# Fitting an antibody to a PepSY domain protein

An arginine on a strand of the target, a PepSY domain-containing protein from Rhodobacterales, meets both chains of our binder, an antibody Fv. Every structure and binding outcome here is a computed prediction, and none was measured in an experiment.

Target sequence: MRKLTLAVLLAAAPLMAFAEGDMIAVDSELGTTEEAVQAKLVEMGYEVRKMDMEGGMIEAYAVKGDQMLEVYVSPETGMVTKVGED

Starting design: VH: QVQLVQSGAEVKKPGSSVKVSCKASGYTFTTYGIHWVRQAPGQGLEWIGWIIPLVGYTEYNEKFKGKATITADESTNTAYMELSSLRSEDTAVYYCARLGTDVGLDYWGQGTLVTVSS VL: DIQMTQSPSTLSASVGDRVTITCRSSQSVYFSENRNFLEWYQQKPGKAPKLLIYKASSLQSGVPARFSGSGSGTEFTLTISSLQPDDFATYYCFQDKNKPYTFGQGTKVEVK

Predicted starting complex, target first:
């Protein structure tokens, strides 16, 4: 378990997980519409800077702290299919 | 029609505090960031910080940490900025603005003049 | 921090002139293949700034077509093709890519 790493008290997630530390990765569920994806990102503390349909996918670009996040979400499954890099 | 309406001008003494309000209408208040910008007399524009009203998340320009506190009240669609320990150099017009998705600061409040003098 | 430098600081012009204002950022404001986080704002005395151009070259709704923006990365230009009386104002570029977000120092366009 991650907690086996005592982590609640020290946020035991690895540094790589902190680089993804937004808790958003391929297969994260955000929603099936631009509105739902935006709402979910805002709930997670992101300011959404772009929402668009790109190549049949929902493309979102959002910022939180020093992190810039670009994700692609399937409108059919509501799941992240790709995460862009800063 | 999106509108941001700010509270009226304030005259304050050094060492006091002031709280400026920014009431939003015409859009879904909770899902857009509200940004604060200041302009000292005869000077340019300077970004202070912002808030996501839905969750209360804030970020500040390091220059204004400890000086400015940004909050929001979902029930009244109002954002606030409090400036503490006022000094004469805090005299400025303070603006709130909404950052539009895929745009920029597309709607601005009318500005609130805060004057700090002895 | 990204510094934004405008030139000129003041520009004297007549109605009908073509006006060009430049903005240079100390770091690229480009992110992703389709976006420069660069806007232009107009401000008249006693008034809030007004958005003119976003994404470096996209014209905001309600802004006259005589305004245009160009550039990418670190160098940007605002052009007024034929200056009108309503265009005497101060113009600011602004980057909202990296915090702290920063404005240029401004360019005042005034009557010659």
């Amino acid at each position: 378990m991650r907690k086996l790493t005592l982590a609640v008290l020290l946020a035991a997630a690895p540094l790589m997980a902190f680089a993804e530390g937004d808790m958003i990765a391929v297969d994260s569920e955000l929603g099936t519409t631009e509105e739902a994806v935006q709402a979910k990102l805002v709930e997670m503390g992101y300011e959404v800077r772009k929402m668009d349909m790109e190549g049949g996918m929902i493309e979102a670009y959002a910022v939180k702290g020093d992190q810039m996040l670009e994700v692609y979400v399937s409108p059919e499954t509501g799941m992240v299919t790709k995460v862009g890099e800063d | 029609q999106v509108q941001l309406v700010q509270s009226g001008a304030e005259v304050k003494k050094p060492g006091s505090s002031v709280k400026v309000s920014c009431k939003a209408s015409g859009y879904t208040f909770t899902t857009y960031g509200i940004h604060w910008v200041r302009q000292a007399p005869g000077q340019g524009l300077e970004w202070i910080g912002w808030i996501i009203p839905l969750v209360g998340y804030t970020e500040y320009n390091e220059k204004f940490k400890g000086k400015a506190t940004i909050t929001a009240d979902e029930s009244t669609n109002t954002a606030y900025m409090e400036l503490s320990s006022l000094r004469s150099e805090d005299t400025a017009v303070y603006y709130c603005a909404r950052l539009g998705t895929d745009v920029g600061l597309d709607y601005w409040g009318q500005g609130t003049l805060v004057t700090v003098s002895s | 921090d990204i510094q934004m430098t405008q030139s000129p600081s003041t520009l004297s012009a007549s109605v009908g002139d073509r006006v060009t204002i430049t903005c240079r950022s100390s770091q690229s404001v480009y992110f992703s293949e389709n976006r420069n986080f660069l806007e232009w704002y107009q401000q008249k005395p006693g008034k809030a700034p007004k958005l003119l151009i976003y994404k470096a070259s996209s014209l905001q709704s309600g802004v006259p077509a005589r305004f245009s923006g160009s550039g990418s990365g670190t160098e940007f230009t605002l052009t007024i093709s034929s200056l009108q009386p309503d265009d005497f104002a101060t113009y600011y570029c602004f980057q909202d890519k990296n915090k702290p977000y920063t404005f240029g120092q401004g360019t005042k366009v005034e009557v010659k």

Binder residues are marked HC (heavy chain) or LC (light chain), and unmarked residues belong to the target. Numbering is sequential along each chain, not by an antibody scheme.

That arginine, Arg49, starts out in a salt bridge with LC Asp96 and a hydrogen bond with LC Tyr101, while its backbone pairs with that of HC Asp102. Each trial modifies the running best and is compared with it.

## The helix and the arginine's strand

Q: HC Thr31, in CDR-H1, grazes Val42 on the target's helix. How would you rate HC p.Thr31Ile: helps, hurts, or neutral?

A: It helps greatly in the prediction and is carried forward. The isoleucine only brushes Gln38 and Val42. Elsewhere, LC Ser32 gains a hydrogen bond to Tyr61, while some contacts with Gly65 and Tyr61 disappear. A nonpolar side chain may suit the neighboring valine, but such light contact hardly explains the size of the gain.

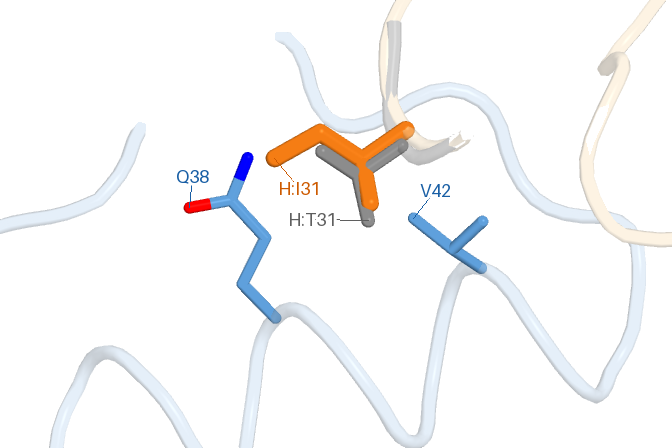
HC p.Thr31Ile beside Gln38 and Val42, with the old side chain gray, the new one orange and target residues blue. Here and below, any dashes link polar atoms that lie close in one sampled model; the text counts only contacts that most of the models share.

Q: In CDR-H3, HC Leu99 rests against Glu47 and Arg49, and HC Thr101 against Lys50. Would HC p.Leu99Pro with HC p.Thr101Arg make the binder better?

A: Probably not; it looks far worse, and the pair is dropped. No reliable binding arrangement emerges. Proline may distort the loop, or arginine may be repelled by Arg49 and Lys50, but the trial cannot separate them.

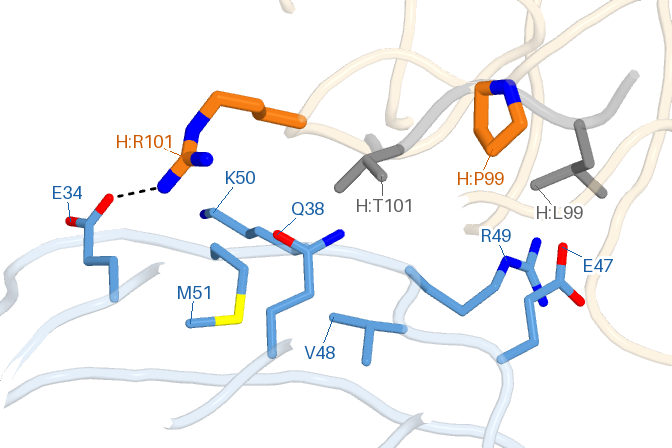
HC p.Leu99Pro and HC p.Thr101Arg with target residues including Glu47, Arg49 and Lys50.

Q: HC Thr101 touches Lys50, while LC Glu33, in CDR-L1, has no steady partner. Could HC p.Thr101Tyr with LC p.Glu33Lys cost the binder some of its grip?

A: Yes, the predicted grip loosens sharply, so neither is kept. The tyrosine lies against Met51, and the lysine forms salt bridges with Glu54 and Glu59 and a hydrogen bond with Tyr72. These attractive contacts do not explain the loss, and either substitution could be responsible.

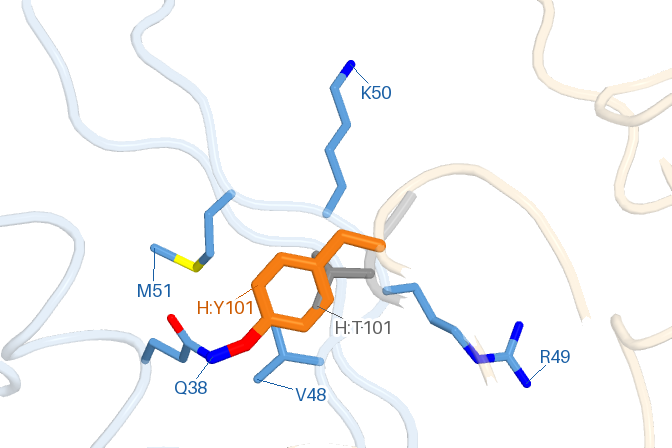
HC p.Thr101Tyr with Gln38 and the target strand from Val48 to Met51.

Q: HC His35, in CDR-H1, hydrogen-bonds to Glu47. Is there any binding benefit from HC p.His35Lys?

A: None. It is a large predicted liability, and histidine stays. The variant cannot be placed on the target with confidence. Although lysine complements glutamate in charge, this spot may need the shape and bonding geometry of histidine's ring.

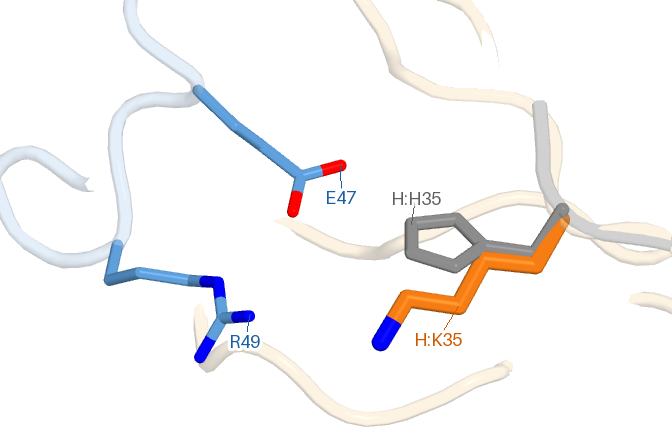
HC p.His35Lys laid onto the earlier design's pose, with Glu47 and Arg49.

Q: HC Thr30, in CDR-H1, skims Val42, and HC Tyr57, in CDR-H2, leans on Gly45 and Lys64. Could you tell me whether HC p.Thr30Lys with HC p.Tyr57Asp is likely to hurt the interaction?

A: Yes, it is predicted to hurt badly, and both are discarded. The lysine still skims Val42, the aspartate scarcely reaches Gly45, and LC Arg35 now sits near the like-charged Arg49. Lost packing or repulsion may contribute, though neither substitution is tested alone.

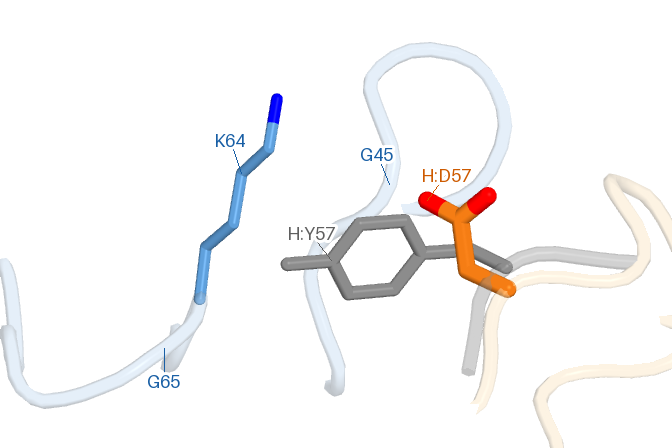
HC p.Tyr57Asp with Gly45, Lys64 and Gly65.

## CDR-L1 and the surface around Tyr61

Q: LC Phe37 lies against Arg49 and Met68. How would you rate LC p.Phe37Met: helps, hurts, or neutral?

A: It hurts predicted binding severely, so phenylalanine remains. Methionine reaches the same residues, but LC Glu33 replaces LC Ser32 in bonding to Tyr61, and LC Arg35 approaches the positive Lys50. A flat, rigid ring probably supports Arg49 and the binder's own loop better than a flexible chain.

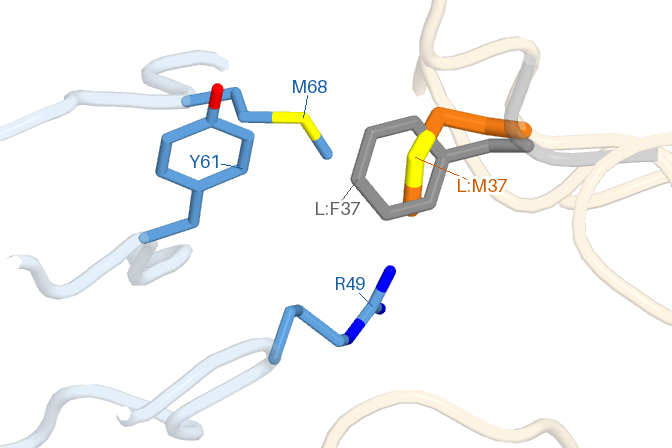
LC p.Phe37Met with Arg49, Tyr61 and Met68.

Q: LC Glu33 still lacks a lasting target contact in the running best. Would LC p.Glu33Asp make the binder better?

A: Probably not; the prediction looks about unchanged, and glutamate stays. Aspartate finds no steady partner either. HC Thr101 gains a hydrogen bond to Gln38 as LC Ser32 loses its bond to Tyr61. Shortening an unengaged acid seems to matter little.

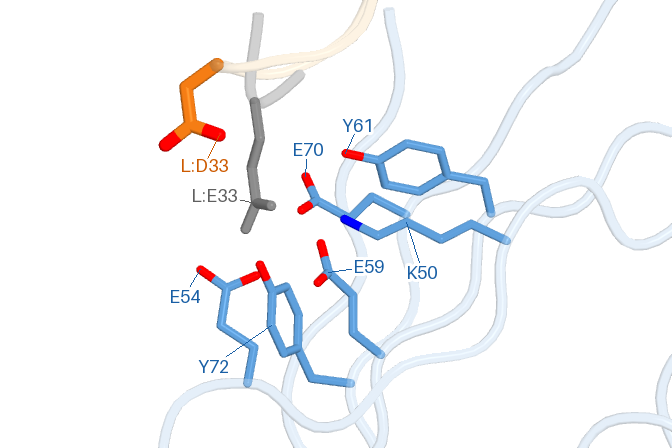
LC p.Glu33Asp with target residues including Lys50, Glu54, Glu59 and Tyr61.

Q: LC Phe31 nestles among Tyr61, Met68, Leu69, Glu70, Glu85 and Asp86. Could LC p.Phe31Met cost the binder some of its grip?

A: Yes, the modelled grip loosens greatly, and the substitution is rejected. There is no trustworthy pose from which to read new contacts. Methionine is also hydrophobic, which suggests that this patch needs the ring's shape as well.

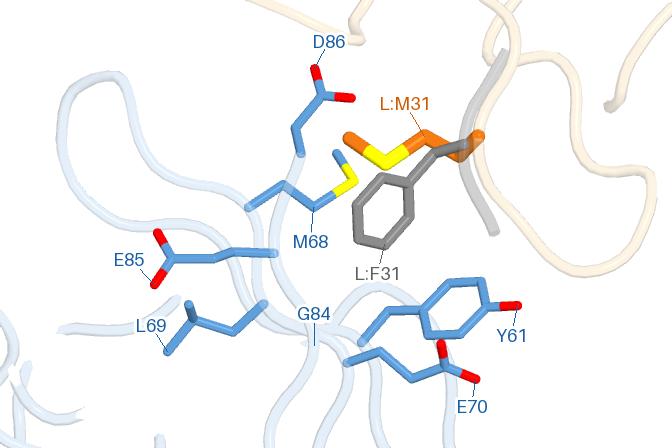
LC p.Phe31Met laid onto the earlier design's pose, with target residues including Tyr61, Met68, Glu70 and Asp86.

Q: LC Arg35 touches Tyr61, while LC Asn98, in CDR-L3, makes no stable target contact. Is there any binding benefit from LC p.Arg35Tyr with LC p.Asn98Lys?

A: Yes, a predicted benefit, and both join the running best. The tyrosine hydrogen-bonds to the backbone of Arg49 and sits against Lys50 and Tyr61, while the lysine has no regular partner. Tyr61 now bonds to LC Glu33 and the backbone of LC Ser32, and Gln38 to HC Thr101. Replacing a positive charge near Arg49 and Lys50 with a hydrogen-bonding ring is a plausible reason, but the credit belongs to the pair.

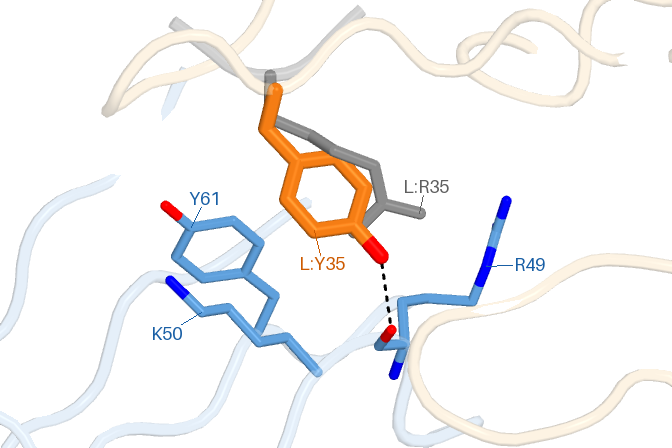
LC p.Arg35Tyr with Arg49, Lys50 and Tyr61.

Q: LC Phe31 now contacts Tyr61, Met68, Leu69, Glu70 and Asp86. Could you tell me whether LC p.Phe31His is likely to hurt the interaction?

A: Yes, it is expected to hurt, and it is not kept. Histidine retains Tyr61, Met68 and Asp86 and hydrogen-bonds to Glu70, but loses Leu69. The smaller, more polar ring apparently replaces only part of phenylalanine's packing.

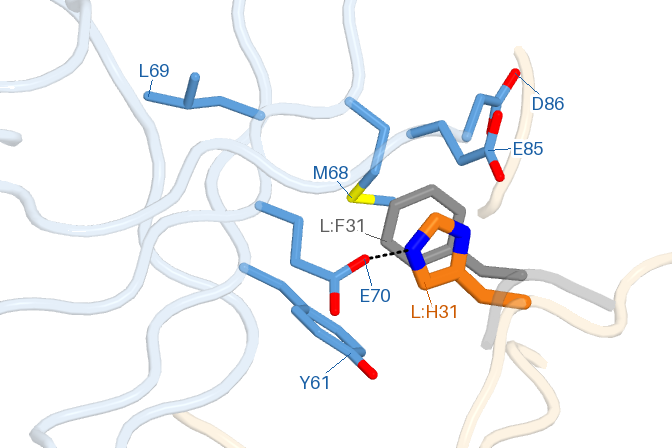
LC p.Phe31His with target residues including Tyr61, Met68, Leu69 and Glu70.

Q: With LC Phe31 still on that patch, how would you rate LC p.Phe31Thr: helps, hurts, or neutral?

A: It hurts heavily in the prediction, so phenylalanine stays. Threonine touches Tyr61 and hydrogen-bonds to Asp86, but gives up Met68, Leu69 and Glu70. LC Glu33 also loses its links to Lys50 and Tyr61. A small polar side chain probably leaves too much of this surface uncovered.

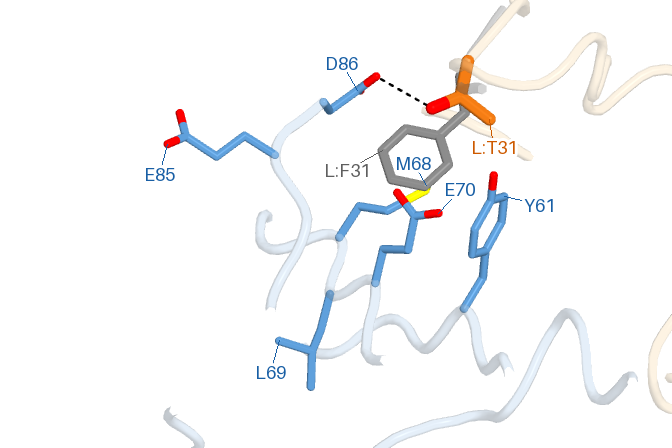
LC p.Phe31Thr with target residues including Tyr61, Met68 and Asp86.

## Around Glu47

Q: HC Leu99 spans Glu47 and Arg49. Would HC p.Leu99Asn make the binder better?

A: Probably not; it looks far worse in the prediction, and leucine is retained. Asparagine keeps Glu47 but loses Arg49, and HC Thr101 comes away from Val48 and Lys50. Leucine likely fits against the carbon portions of the charged side chains and steadies CDR-H3.

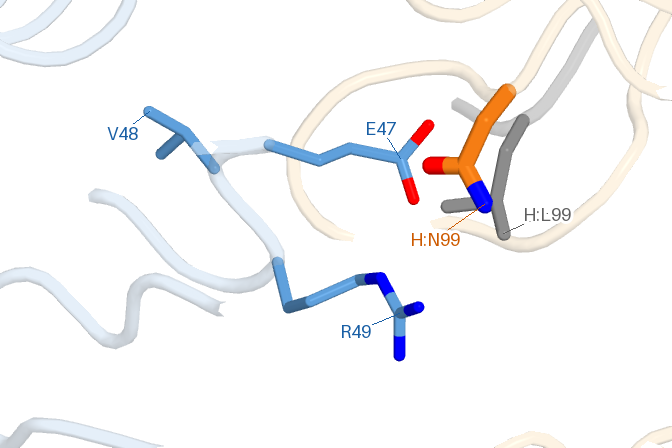
HC p.Leu99Asn with Glu47, Val48 and Arg49.

Q: HC Trp50, in CDR-H2, presses against Glu47. Could HC p.Trp50Lys cost the binder some of its grip?

A: No, the predicted grip tightens, and this becomes the running best. Lysine keeps the contact with Glu47 and adds a salt bridge to it, while HC Ile52 shifts from Gly45 and Tyr46 onto Glu47. The charge pairing seems to outweigh the nearness of the positive Arg49. Lysine fares poorly in place of HC His35, so its position evidently matters.

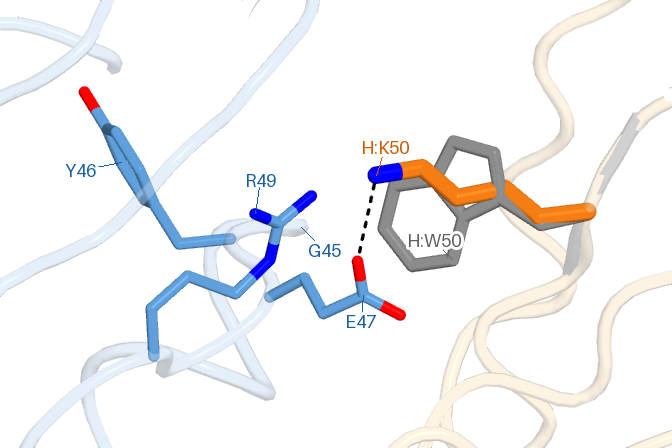
HC p.Trp50Lys with Gly45, Tyr46, Glu47 and Arg49.

## The flanks of the interface

Q: LC Glu33 now forms a salt bridge with Lys50 and hydrogen bonds with Tyr61 and Tyr72, close to the like-charged Glu54, Glu59 and Glu70. Is there any binding benefit from LC p.Glu33Asn?

A: No benefit and no harm are predicted, so glutamate remains. Asparagine hydrogen-bonds to Glu59, Tyr61 and Glu70. Relief from repulsion may roughly offset the lost salt bridge.

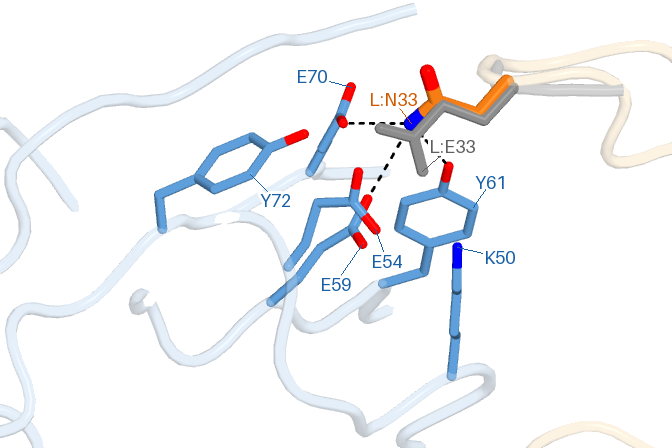
LC p.Glu33Asn with Lys50, Glu54, Glu59, Tyr61, Glu70 and Tyr72.

Q: HC Tyr57 still rests on Gly45 and Lys64. Could you tell me whether HC p.Tyr57Leu is likely to hurt the interaction?

A: No, the computed interaction stays about the same, and tyrosine is kept. Leucine touches those residues only lightly, so close packing here appears dispensable. Lost packing is therefore a doubtful explanation for the earlier trial with aspartate.

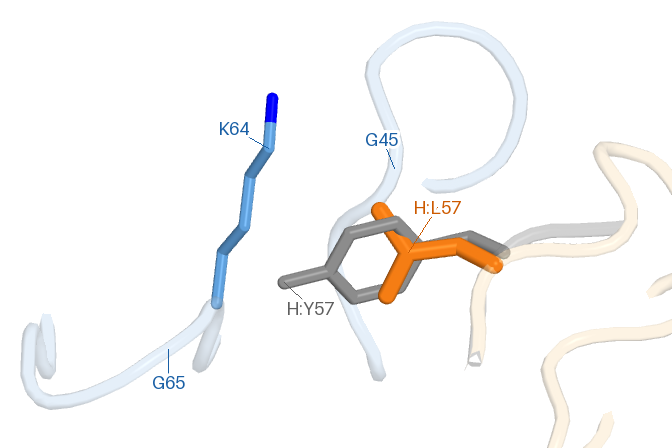
HC p.Tyr57Leu with Gly45, Lys64 and Gly65.

## The whole interface

The overall best design carries HC p.Thr31Ile, HC p.Trp50Lys, LC p.Arg35Tyr and LC p.Asn98Lys. It is predicted to be far better than the start, with a confidently modelled interface.

Final design: VH: QVQLVQSGAEVKKPGSSVKVSCKASGYTFTIYGIHWVRQAPGQGLEWIGKIIPLVGYTEYNEKFKGKATITADESTNTAYMELSSLRSEDTAVYYCARLGTDVGLDYWGQGTLVTVSS VL: DIQMTQSPSTLSASVGDRVTITCRSSQSVYFSENYNFLEWYQQKPGKAPKLLIYKASSLQSGVPARFSGSGSGTEFTLTISSLQPDDFATYYCFQDKKKPYTFGQGTKVEVK

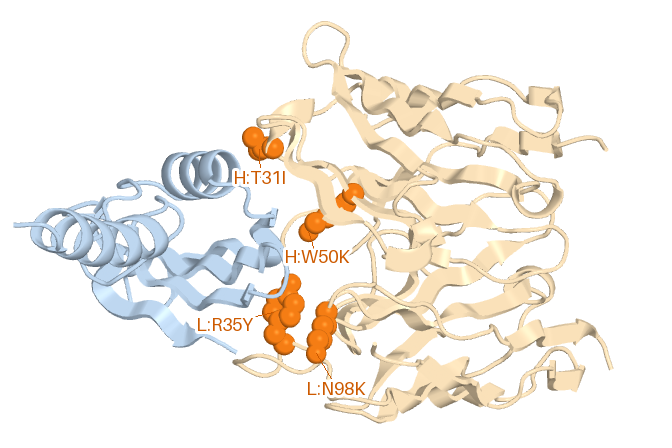
The final complex, with the target pale blue, the binder pale orange and side chains that differ from the start as orange spheres.

The predictions favor a binder that encloses Arg49 with aliphatic HC Leu99 and aromatic LC Phe37. Its polar partners, LC Asp96, LC Tyr101 and the backbone of HC Asp102, persist in the final design but are never varied. Glu47 is best served by a hydrogen bond from HC His35 and a positive charge from HC Lys50. The patch around Tyr61 and Met68 prefers the broad nonpolar ring of LC Phe31. Nonpolar HC Ile31 is favored beside the helix, as is LC Tyr35 beside the target's Lys50, though that tyrosine is tested only with LC Lys98.

There is some freedom at LC Glu33, which accepts aspartate or asparagine, and at HC Tyr57, which accepts leucine. The predictions discourage replacing either CDR-L1 phenylalanine with a flexible chain, making LC Phe31 or HC Leu99 polar, and adding a lysine merely because an acid lies nearby.